# Tuning a minibinder against a HEPN domain-containing protein

The starting design is a 91-residue minibinder that lays four strands against the helices and loops of a HEPN domain-containing protein from Actinomycetes. All structures and binding outcomes here are computational estimates, and none has been measured.

Target sequence: MEEAEDRLSLPRPRWANAEIAVWGGASEDDLALAGGYLRVAETAARHWIAHGPDDRMPLPILYNYRHSIELSLKWLIRKAAQCALREGYTGEEDLSPDQLDKRLRTHNITRLADCLNRYLALLDLPKVEQRIDPESWSQLNWLDSEDATGETYRYAVVGHGAGRAPARPVQQNVNFYEQVNELHKLAHLLWGGYSAHLGEYENWQIEYMEAMDTAGY

Starting binder: MKDKIRELFLKEFGDKLDLLDVTETEEGDKIAINVFFILKDSDEASFFINFIFDPSGKLVKYRAAIEGEEGRAEEEAQVDFLIEQVKELSR

Folding the sequences together gives this model.
Amino acid sequence: MEEAEDRLSLPRPRWANAEIAVWGGASEDDLALAGGYLRVAETAARHWIAHGPDDRMPLPILYNYRHSIELSLKWLIRKAAQCALREGYTGEEDLSPDQLDKRLRTHNITRLADCLNRYLALLDLPKVEQRIDPESWSQLNWLDSEDATGETYRYAVVGHGAGRAPARPVQQNVNFYEQVNELHKLAHLLWGGYSAHLGEYENWQIEYMEAMDTAGY
Amino acid sequence: MKDKIRELFLKEFGDKLDLLDVTETEEGDKIAINVFFILKDSDEASFFINFIFDPSGKLVKYRAAIEGEEGRAEEEAQVDFLIEQVKELSR
């Protein structure tokens, strides 16, 4: 009689502490998590390609890309706000961490993208870098049109009360390969490209401020 | 118009607001006034409303939604009331 036939049976790891995962602590942030969701989405997409179509996998894969994008946007918003405060921002919008925690309590992609645009515009960057690039902006608006509240890739039925309805009421053939490639490009650009750019900007700010007084040019 | 909309939401929700953001964005020839707010009595619910105006200042479209919590019918009715007032402002 088999007892554990429905358990995951993985080979034992071949190196020390490979059984152990480590998470949490002060260095854990939304960018690190976004990278994790991106890696899971990519890994599952590669599996789907390699092992033939399994129509149950695409929506979870798309959800992981969406969630990576959401977390990347939130991290970028916080970083841009930090940079604006470091430059002496005194505008009417409160950019403090406590207010950002409240402001970012949303899954709405367009709201997050608009917020990032507003904060990029506060930075002393070339004008083209003071907003999300047009291709990414278009992709974010498309993603919002597909899933404005973060529910569409997760559930068969979405909405509340009288507005409760099937998420995908009409059966469709979808070019999943193209959607994955587009979402991966977007997710990777936000997670890797935009984050690196703002990180370099922040490093420049710190160096510049240590060398300069508060009088501006 | 942004300041007028902000005052309407402040007046209607008053001390119940934990955060109220009213922002303006430009999309081509249209102006969007975006409202986001959360209430002190909820850790989960958030509300957003997008008002889209044409170049003449006329409201041509709006969207409103709540995230995170069901059963906020009173607040939804208050938002509906404010949407009607914004329509009046844009005449």
């Amino acid at each position: 009689m088999e007892e554990a036939e429905d358990r995951l049976s993985l080979p034992r790891p071949r190196w020390a502490n490979a059984e152990i995962a480590v998470w949490g602590g002060a260095s854990e942030d939304d960018l690190a998590l976004a990278g994790g969701y991106l890696r899971v989405a990519e890994t599952a997409a590669r599996h789907w390609i390699a092992h033939g179509p399994d129509d149950r996998m695409p929506l979870p894969i798309l959800y992981n890309y969406r969630h990576s994008i959401e977390l990347s946007l939130k991290w970028l918003i916080r970083k841009a706000a930090q940079c604006a405060l470091r430059e002496g921002y005194t505008g009417e919008e409160d950019l403090s961490p406590d207010q950002l925690d409240k402001r970012l309590r949303t899954h709405n992609i367009t709201r997050l993208a608009d917020c990032l645009n507003r904060y990029l515009a506060l930075l002393d960057l070339p004008k083209v870098e003071q907003r999300i690039d047009p291709e990414s902006w278009s992709q974010l608006n498309w993603l919002d049109s597909e899933d404005a509240t973060g529910e569409t890739y997760r559930y068969a039925v979405v909405g509340h009360g009288a507005g409760r309805a099937p998420a995908r009421p009409v059966q469709q053939n979808v070019n999943f390969y193209e959607q994955v490639n587009e979402l991966h490009k977007l997710a990777h650009l936000l997670w890797g490209g935009y984050s690196a750019h703002l990180g370099e900007y922040e490093n420049w700010q710190i160096e510049y401020m240590e060398a300069m007084d508060t009088a501006g040019y | 118009m942004k300041d007028k909309i902000r005052e309407l939401f402040l007046k209607e929700f008053g001390d119940k607001l934990d955060l109220l953001d009213v922002t303006e964005t430009e999309e081509g020839d249209k102006i969007a006034i975006n409202v986001f707010f959360i209430l002190k009595d909820s850790d989960e619910a958030s509300f957003f409303i997008n008002f889209i105006f044409d170049p003449s200042g006329k409201l041509v479209k709006y969207r409103a939604a709540i995230e995170g919590e069901e059963g906020r019918a009173e607040e939804e009715a208050q938002v509906d009331f404010l949407i009607e007032q914004v329509k009046e402002l844009s005449r």

Residues numbered 93 or higher below belong to the target, and all others to the binder. Asp18 forms a salt bridge with Lys102, while Asp21 pairs with Arg103 and Arg111. Phe36 rests against Thr106 and Arg111, Ile38 against Lys102 and Arg105, and Phe48 against Asn108. Ser46 and the preceding loop hydrogen-bond to Arg105. On the fourth strand, Arg63 pairs with Asp144, and Glu67 hydrogen-bonds to Thr106 and the His107 backbone.

Each trial alters the template, meaning the best design so far.

## Trial 1

Q: What is the call on Asp21→Glu: keep, cut, or indifferent?

A: Indifferent; predicted binding is flat, and the template stays. On the first strand, Asp21 bridges two target arginines near the like-charged Glu93. Glutamate preserves the charge with a longer reach, which may suffice, though the variant cannot be placed reliably.

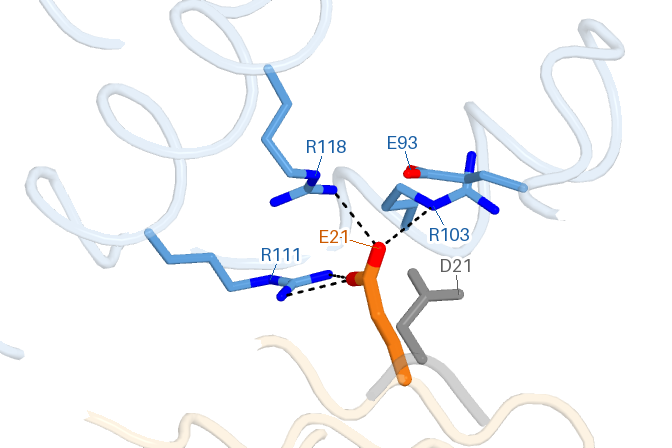
Asp21→Glu near target Glu93, Arg103, Arg111 and Arg118, with the old side chain gray, the new one orange and target residues blue. Throughout, dashed lines are the polar contacts of just the one model drawn; the text follows the consensus of the predictions, so the two can differ.

## Trial 2

Q: Does Thr23→Ser + Ser42→Leu push predicted affinity up or down?

A: Down, so the template is unchanged. First-strand Thr23 leans on Arg118, and loop residue Ser42 bonds to Arg105 through its backbone. The pair removes a methyl group and makes the loop greasier, but without a dependable pose neither change can be blamed.

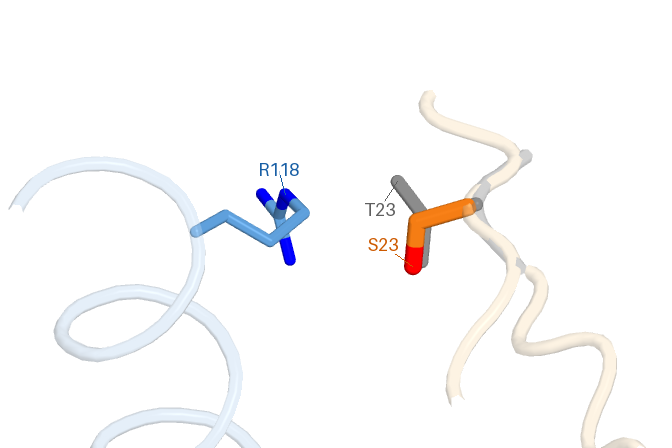
Thr23→Ser beside target Arg118, with the variant overlaid on the earlier design's pose.

## Trial 3

Q: Would swapping the template for the Asp21→Tyr variant improve our binder?

A: No, it is a predicted setback, and Asp21 stays. The new arrangement is uncertain, but a bulky, neutral ring cannot reproduce the salt bridges to Arg103 and Arg111. Since glutamate is tolerated, negative charge probably matters here.

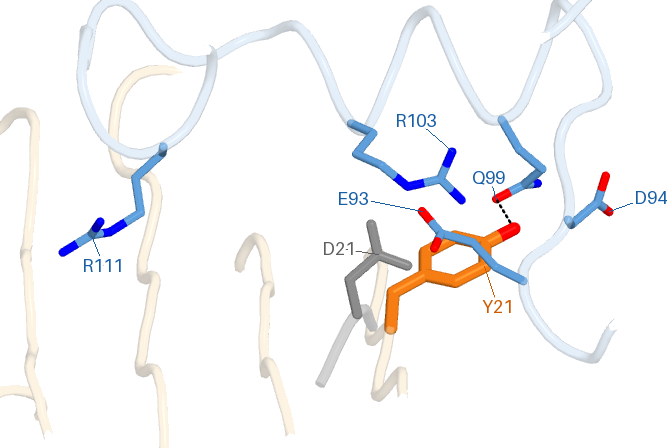
Asp21→Tyr among target Glu93, Asp94, Gln99, Arg103 and Arg111.

## Trial 4

Q: Can you tell me whether Glu44→Trp improves or worsens modelled binding?

A: Neither; it looks neutral and is not adopted. Glu44 sits in a loop and only grazes Arg105, so its charge may contribute little. Where the tryptophan settles is unclear.

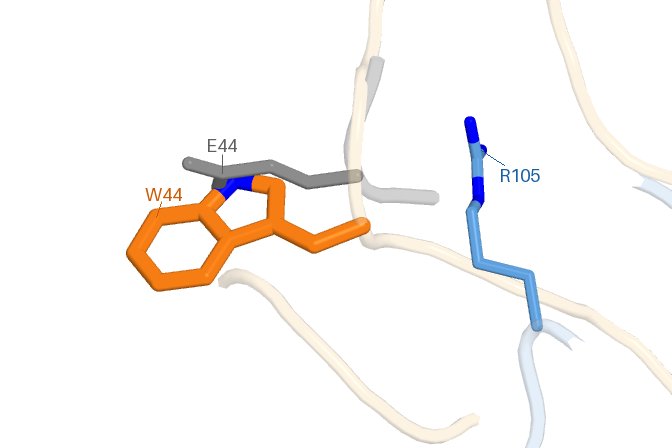
Glu44→Trp near target Arg105.

## Trial 5

Q: Give me a call on Ile38→Leu: keep, cut, or indifferent?

A: Indifferent; computed binding holds level, so the template stands. Both isomers lie against Lys102 and Arg105 from the second strand. The long hydrocarbon stems of those target residues appear to accept either branching pattern.

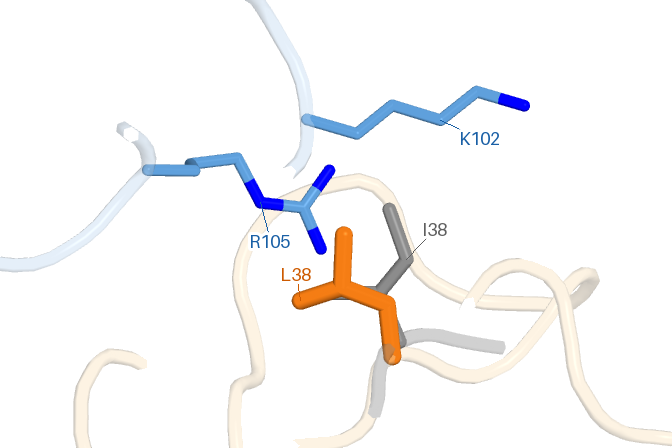
Ile38→Leu beside target Lys102 and Arg105.

## Trial 6

Q: In your opinion, does Phe36→Trp move expected affinity up or down?

A: Down, and Phe36 remains. Its ring extends from the second strand onto Thr106 and Arg111. The larger indole may crowd this spot, although no trustworthy pose confirms that.

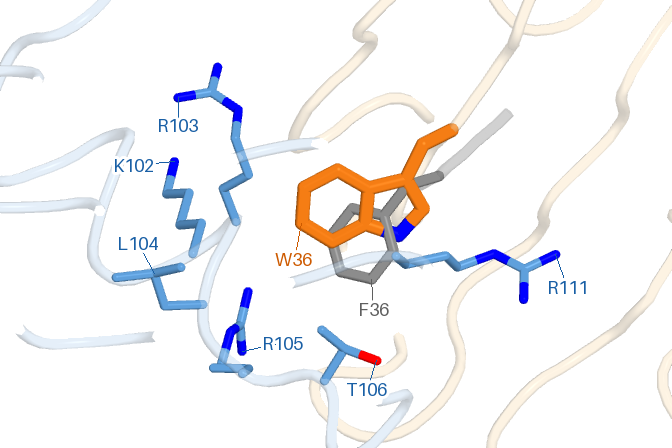
Phe36→Trp with target Lys102 through Thr106 and Arg111.

## Trial 7

Q: Would Asp21→Asn + Thr25→His + Asp43→His make a better template?

A: No, the prediction is a step backward. In the template, Asp21 makes salt bridges, Thr25 on the same strand skims Asp114, and loop residue Asp43 bonds to Arg105 through its backbone. Losing the charge at 21 is a plausible cause, but three residues change together and their new contacts are unresolved.

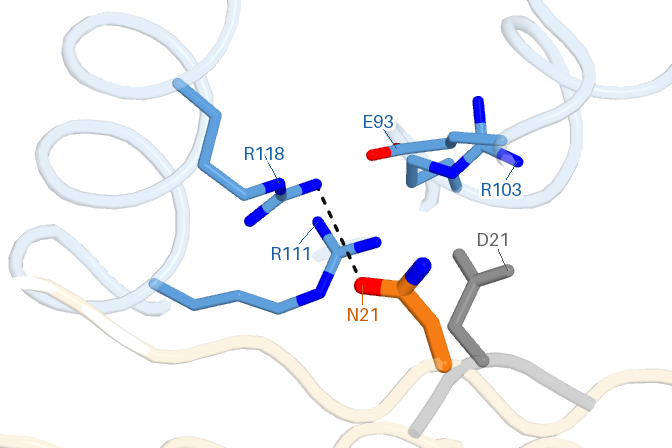
Asp21→Asn among target Glu93, Arg103, Arg111 and Arg118.

## Trial 8

Q: Does Thr23→Ser + Ile38→Leu + Ser42→Leu improve or worsen predicted binding?

A: It improves it greatly, and this becomes the template. Ser23 retains the contact with Arg118 and adds a hydrogen bond to Asp114. Leu38 still meets Lys102 and Arg105, while Leu42 gives up the backbone bond to Arg105. Elsewhere, Phe48 gains packing against Thr110 and Arg111, and Arg63 hydrogen-bonds to Thr110.

These same substitutions fare worse as a pair in trial 2 and neutrally alone in trial 5. Their benefit depends on the combination, perhaps because together they let the sheet settle differently.

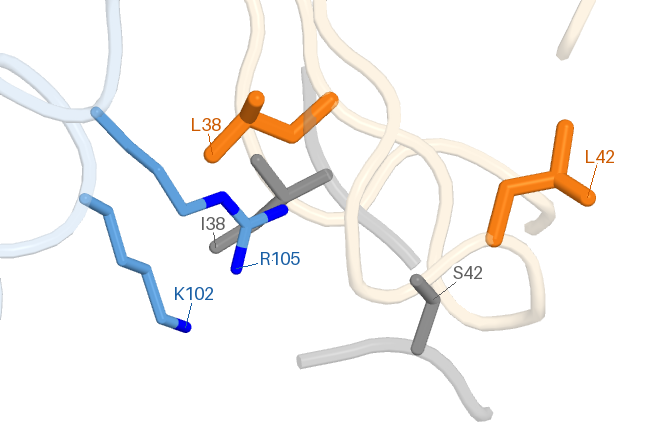
Ile38→Leu + Ser42→Leu beside target Lys102 and Arg105.

## Trial 9

Q: Keep, cut, or indifferent on Ala64→Pro?

A: Keep; predicted binding improves, and Pro64 joins the template. Neither residue at this fourth-strand position holds a target contact, and neighbouring Arg63 loses its bond to Thr110. The contacts do not explain the gain, though proline may usefully restrict the backbone.

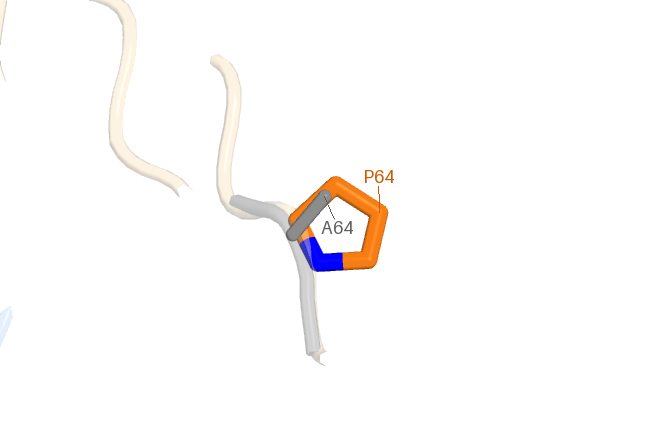
Ala64→Pro, with no target residue near enough to draw.

## Trial 10

Q: Which way does Thr25→Ala + Asn50→Gln push computed affinity?

A: Up, and both are carried forward. Thr25 brushes Asp114 and Trp137, whereas alanine brushes only Asp114. On the third strand, either amide at 50 just reaches Thr110. A new hydrogen bond from Glu27 to Asn141 may explain the gain, which cannot be assigned to either substitution alone.

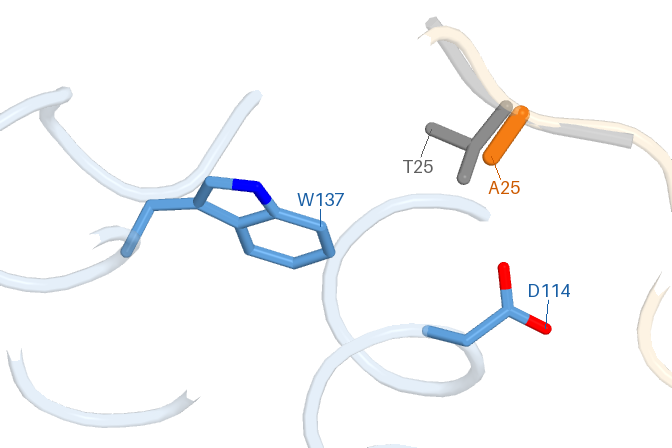
Thr25→Ala near target Asp114 and Trp137.

## Trial 11

Q: Would trading the template for the Ala45→Val variant be an improvement?

A: No, it is a predicted lateral move, so Ala45 stays. Valine loses this loop position's faint contact with Arg105, and Glu70 comes away from His160. Neither contact seems to carry much weight.

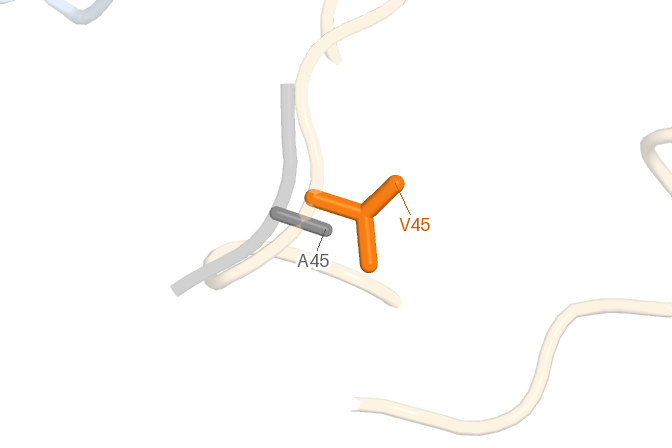
Ala45→Val, with no target residue within drawing range.

## Trial 12

Q: Can you say whether Glu27→Asp + Gln50→Leu improves or worsens expected binding?

A: It worsens it, and both are dropped. At first-strand position 27, the shorter aspartate no longer reaches Asn141. Leu50 loses the light touch on Thr110, and Glu70 leaves His160. The missing hydrogen bond is a reasonable suspect, though it is not tested separately.

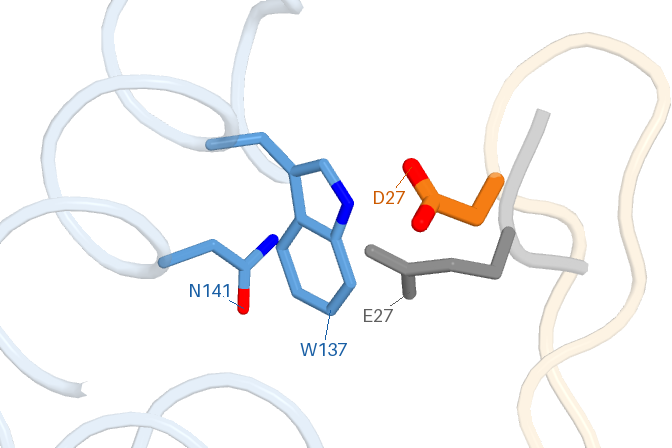
Glu27→Asp near target Trp137 and Asn141.

## Trial 13

Q: What is your call on Leu38→Tyr: keep, cut, or indifferent?

A: Cut; modelled binding worsens sharply. Tyrosine stays against Lys102 and hydrogen-bonds to the backbones of Lys102 and Arg105, but loses leucine's packing with Arg105. Packing also disappears between Leu19 and Lys102, Ser23 and Arg118, and Phe36 and Arg103. The larger ring probably disturbs the wider fit by more than its new bonds repay.

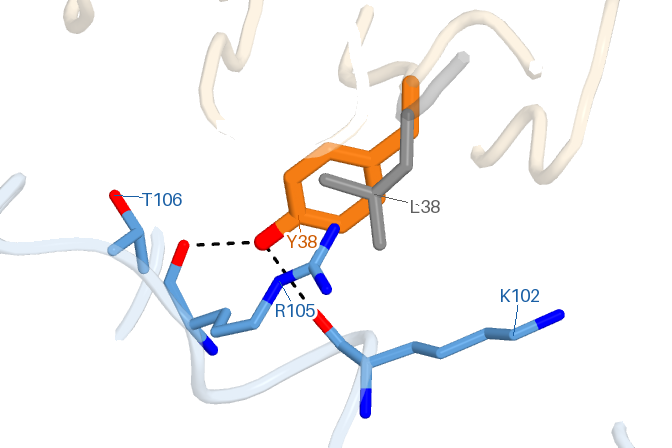
Leu38→Tyr beside target Lys102, Arg105 and Thr106.

## Trial 14

Q: Would you expect Asn34→Lys + Asp43→Thr to send affinity up or down?

A: Far down in the prediction, so neither is kept. Second-strand Asn34 hardly meets Asp114, while lysine forms a salt bridge with it and lies against Thr110. Thr43 preserves the backbone bond to Arg105. However, Glu27 loses Asn141 and Phe48 loses Thr110. Fitting in the long lysine may displace more useful contacts, though Thr43 could share the blame.

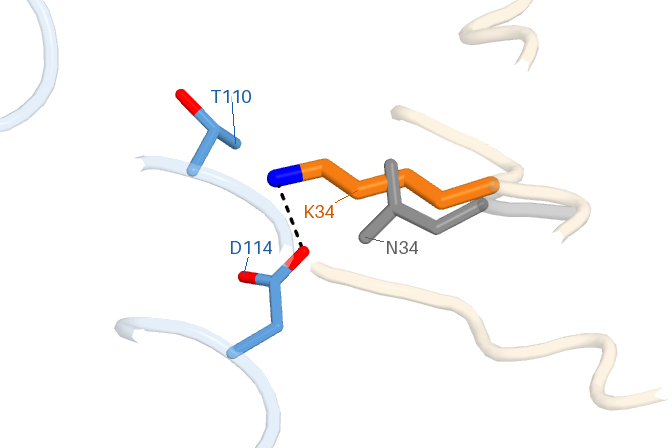
Asn34→Lys beside target Thr110 and Asp114.

## Trial 15

Q: Would replacing the template with the Ser46→Ala + Glu67→Arg variant help?

A: No, it is a large predicted setback, and the template holds. Alanine lacks the hydroxyl that third-strand Ser46 offers the Arg105 backbone. Arginine reverses the charge of Glu67, which accepts hydrogen bonds from Thr106 and the His107 backbone and touches Thr149. Either change could loosen the hold on this target loop, but no convincing pose emerges to distinguish them.

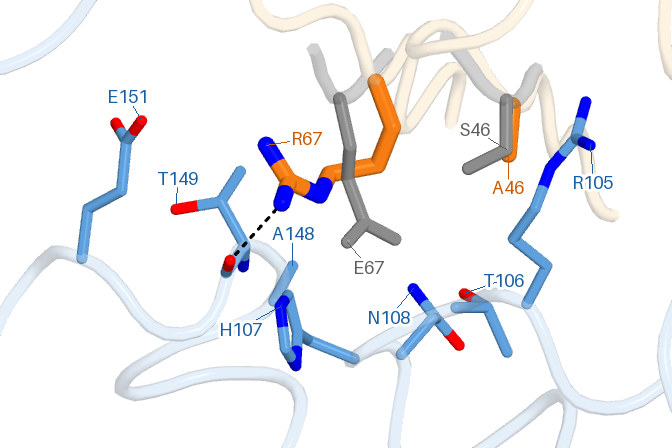
Ser46→Ala + Glu67→Arg with target Arg105 through Asn108, Ala148, Thr149 and Glu151.

## Trial 16

Q: Does Asp43→Pro improve or worsen computed binding?

A: Neither; it appears neutral, and Asp43 stays. The backbone bond to Arg105 survives, presumably because it uses the carbonyl oxygen, which proline retains. Glu70 again parts from His160 without evident cost.

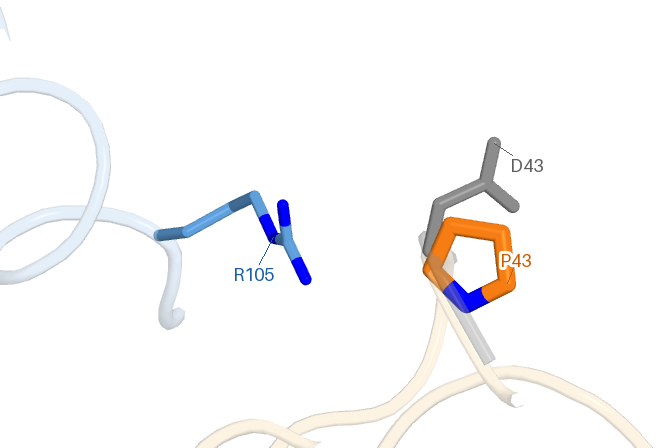
Asp43→Pro near target Arg105.

## What this target wants

The best design comes from trial 10 and carries Thr23→Ser + Thr25→Ala + Ile38→Leu + Ser42→Leu + Asn50→Gln + Ala64→Pro. Its interface is confidently modelled, and its predicted binding is far better than the starting design's.

Final binder: MKDKIRELFLKEFGDKLDLLDVSEAEEGDKIAINVFFLLKDLDEASFFIQFIFDPSGKLVKYRPAIEGEEGRAEEEAQVDFLIEQVKELSR

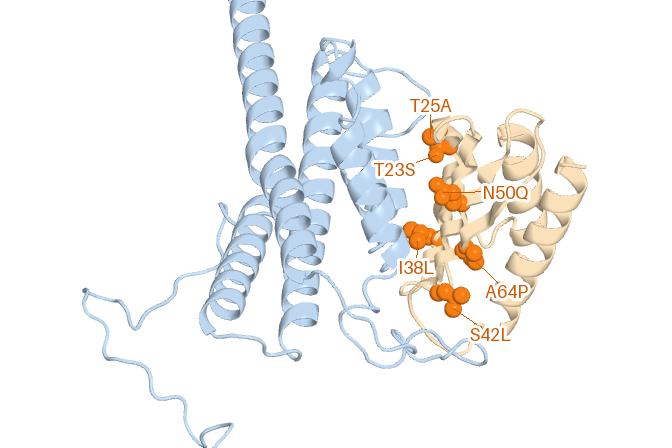
The whole final complex, with the target pale blue, the binder pale orange and side chains that differ from the start as orange spheres.

The predictions favor acidic residues facing the target's basic patch: Asp18 at Lys102, and Asp21 among Arg103, Arg111 and Arg118. Beside them, Leu19, Phe36, Leu38 and Phe48 supply hydrophobic packing along the stretch from Lys102 to Arg111. Size appears to matter, with phenylalanine preferred at 36 and a medium aliphatic side chain at 38.

Around that core, the favored polar contacts are a small hydroxyl at 23 for Asp114, glutamate's reach at 27 for Asn141, Arg63 for Asp144, and Ser46 and Glu67 for the loop from Arg105 to His107. Glu76 hydrogen-bonds to His160, while loop positions 43 to 45 tolerate the single substitutions tried.

The predictions argue against removing the charge at 21, placing larger rings at 36 or 38, or changing the polar groups at 46 and 67 together. They also disfavor gaining one hydrogen bond or salt bridge at the expense of the surrounding fit, and they favor judging substitutions in combination as well as alone.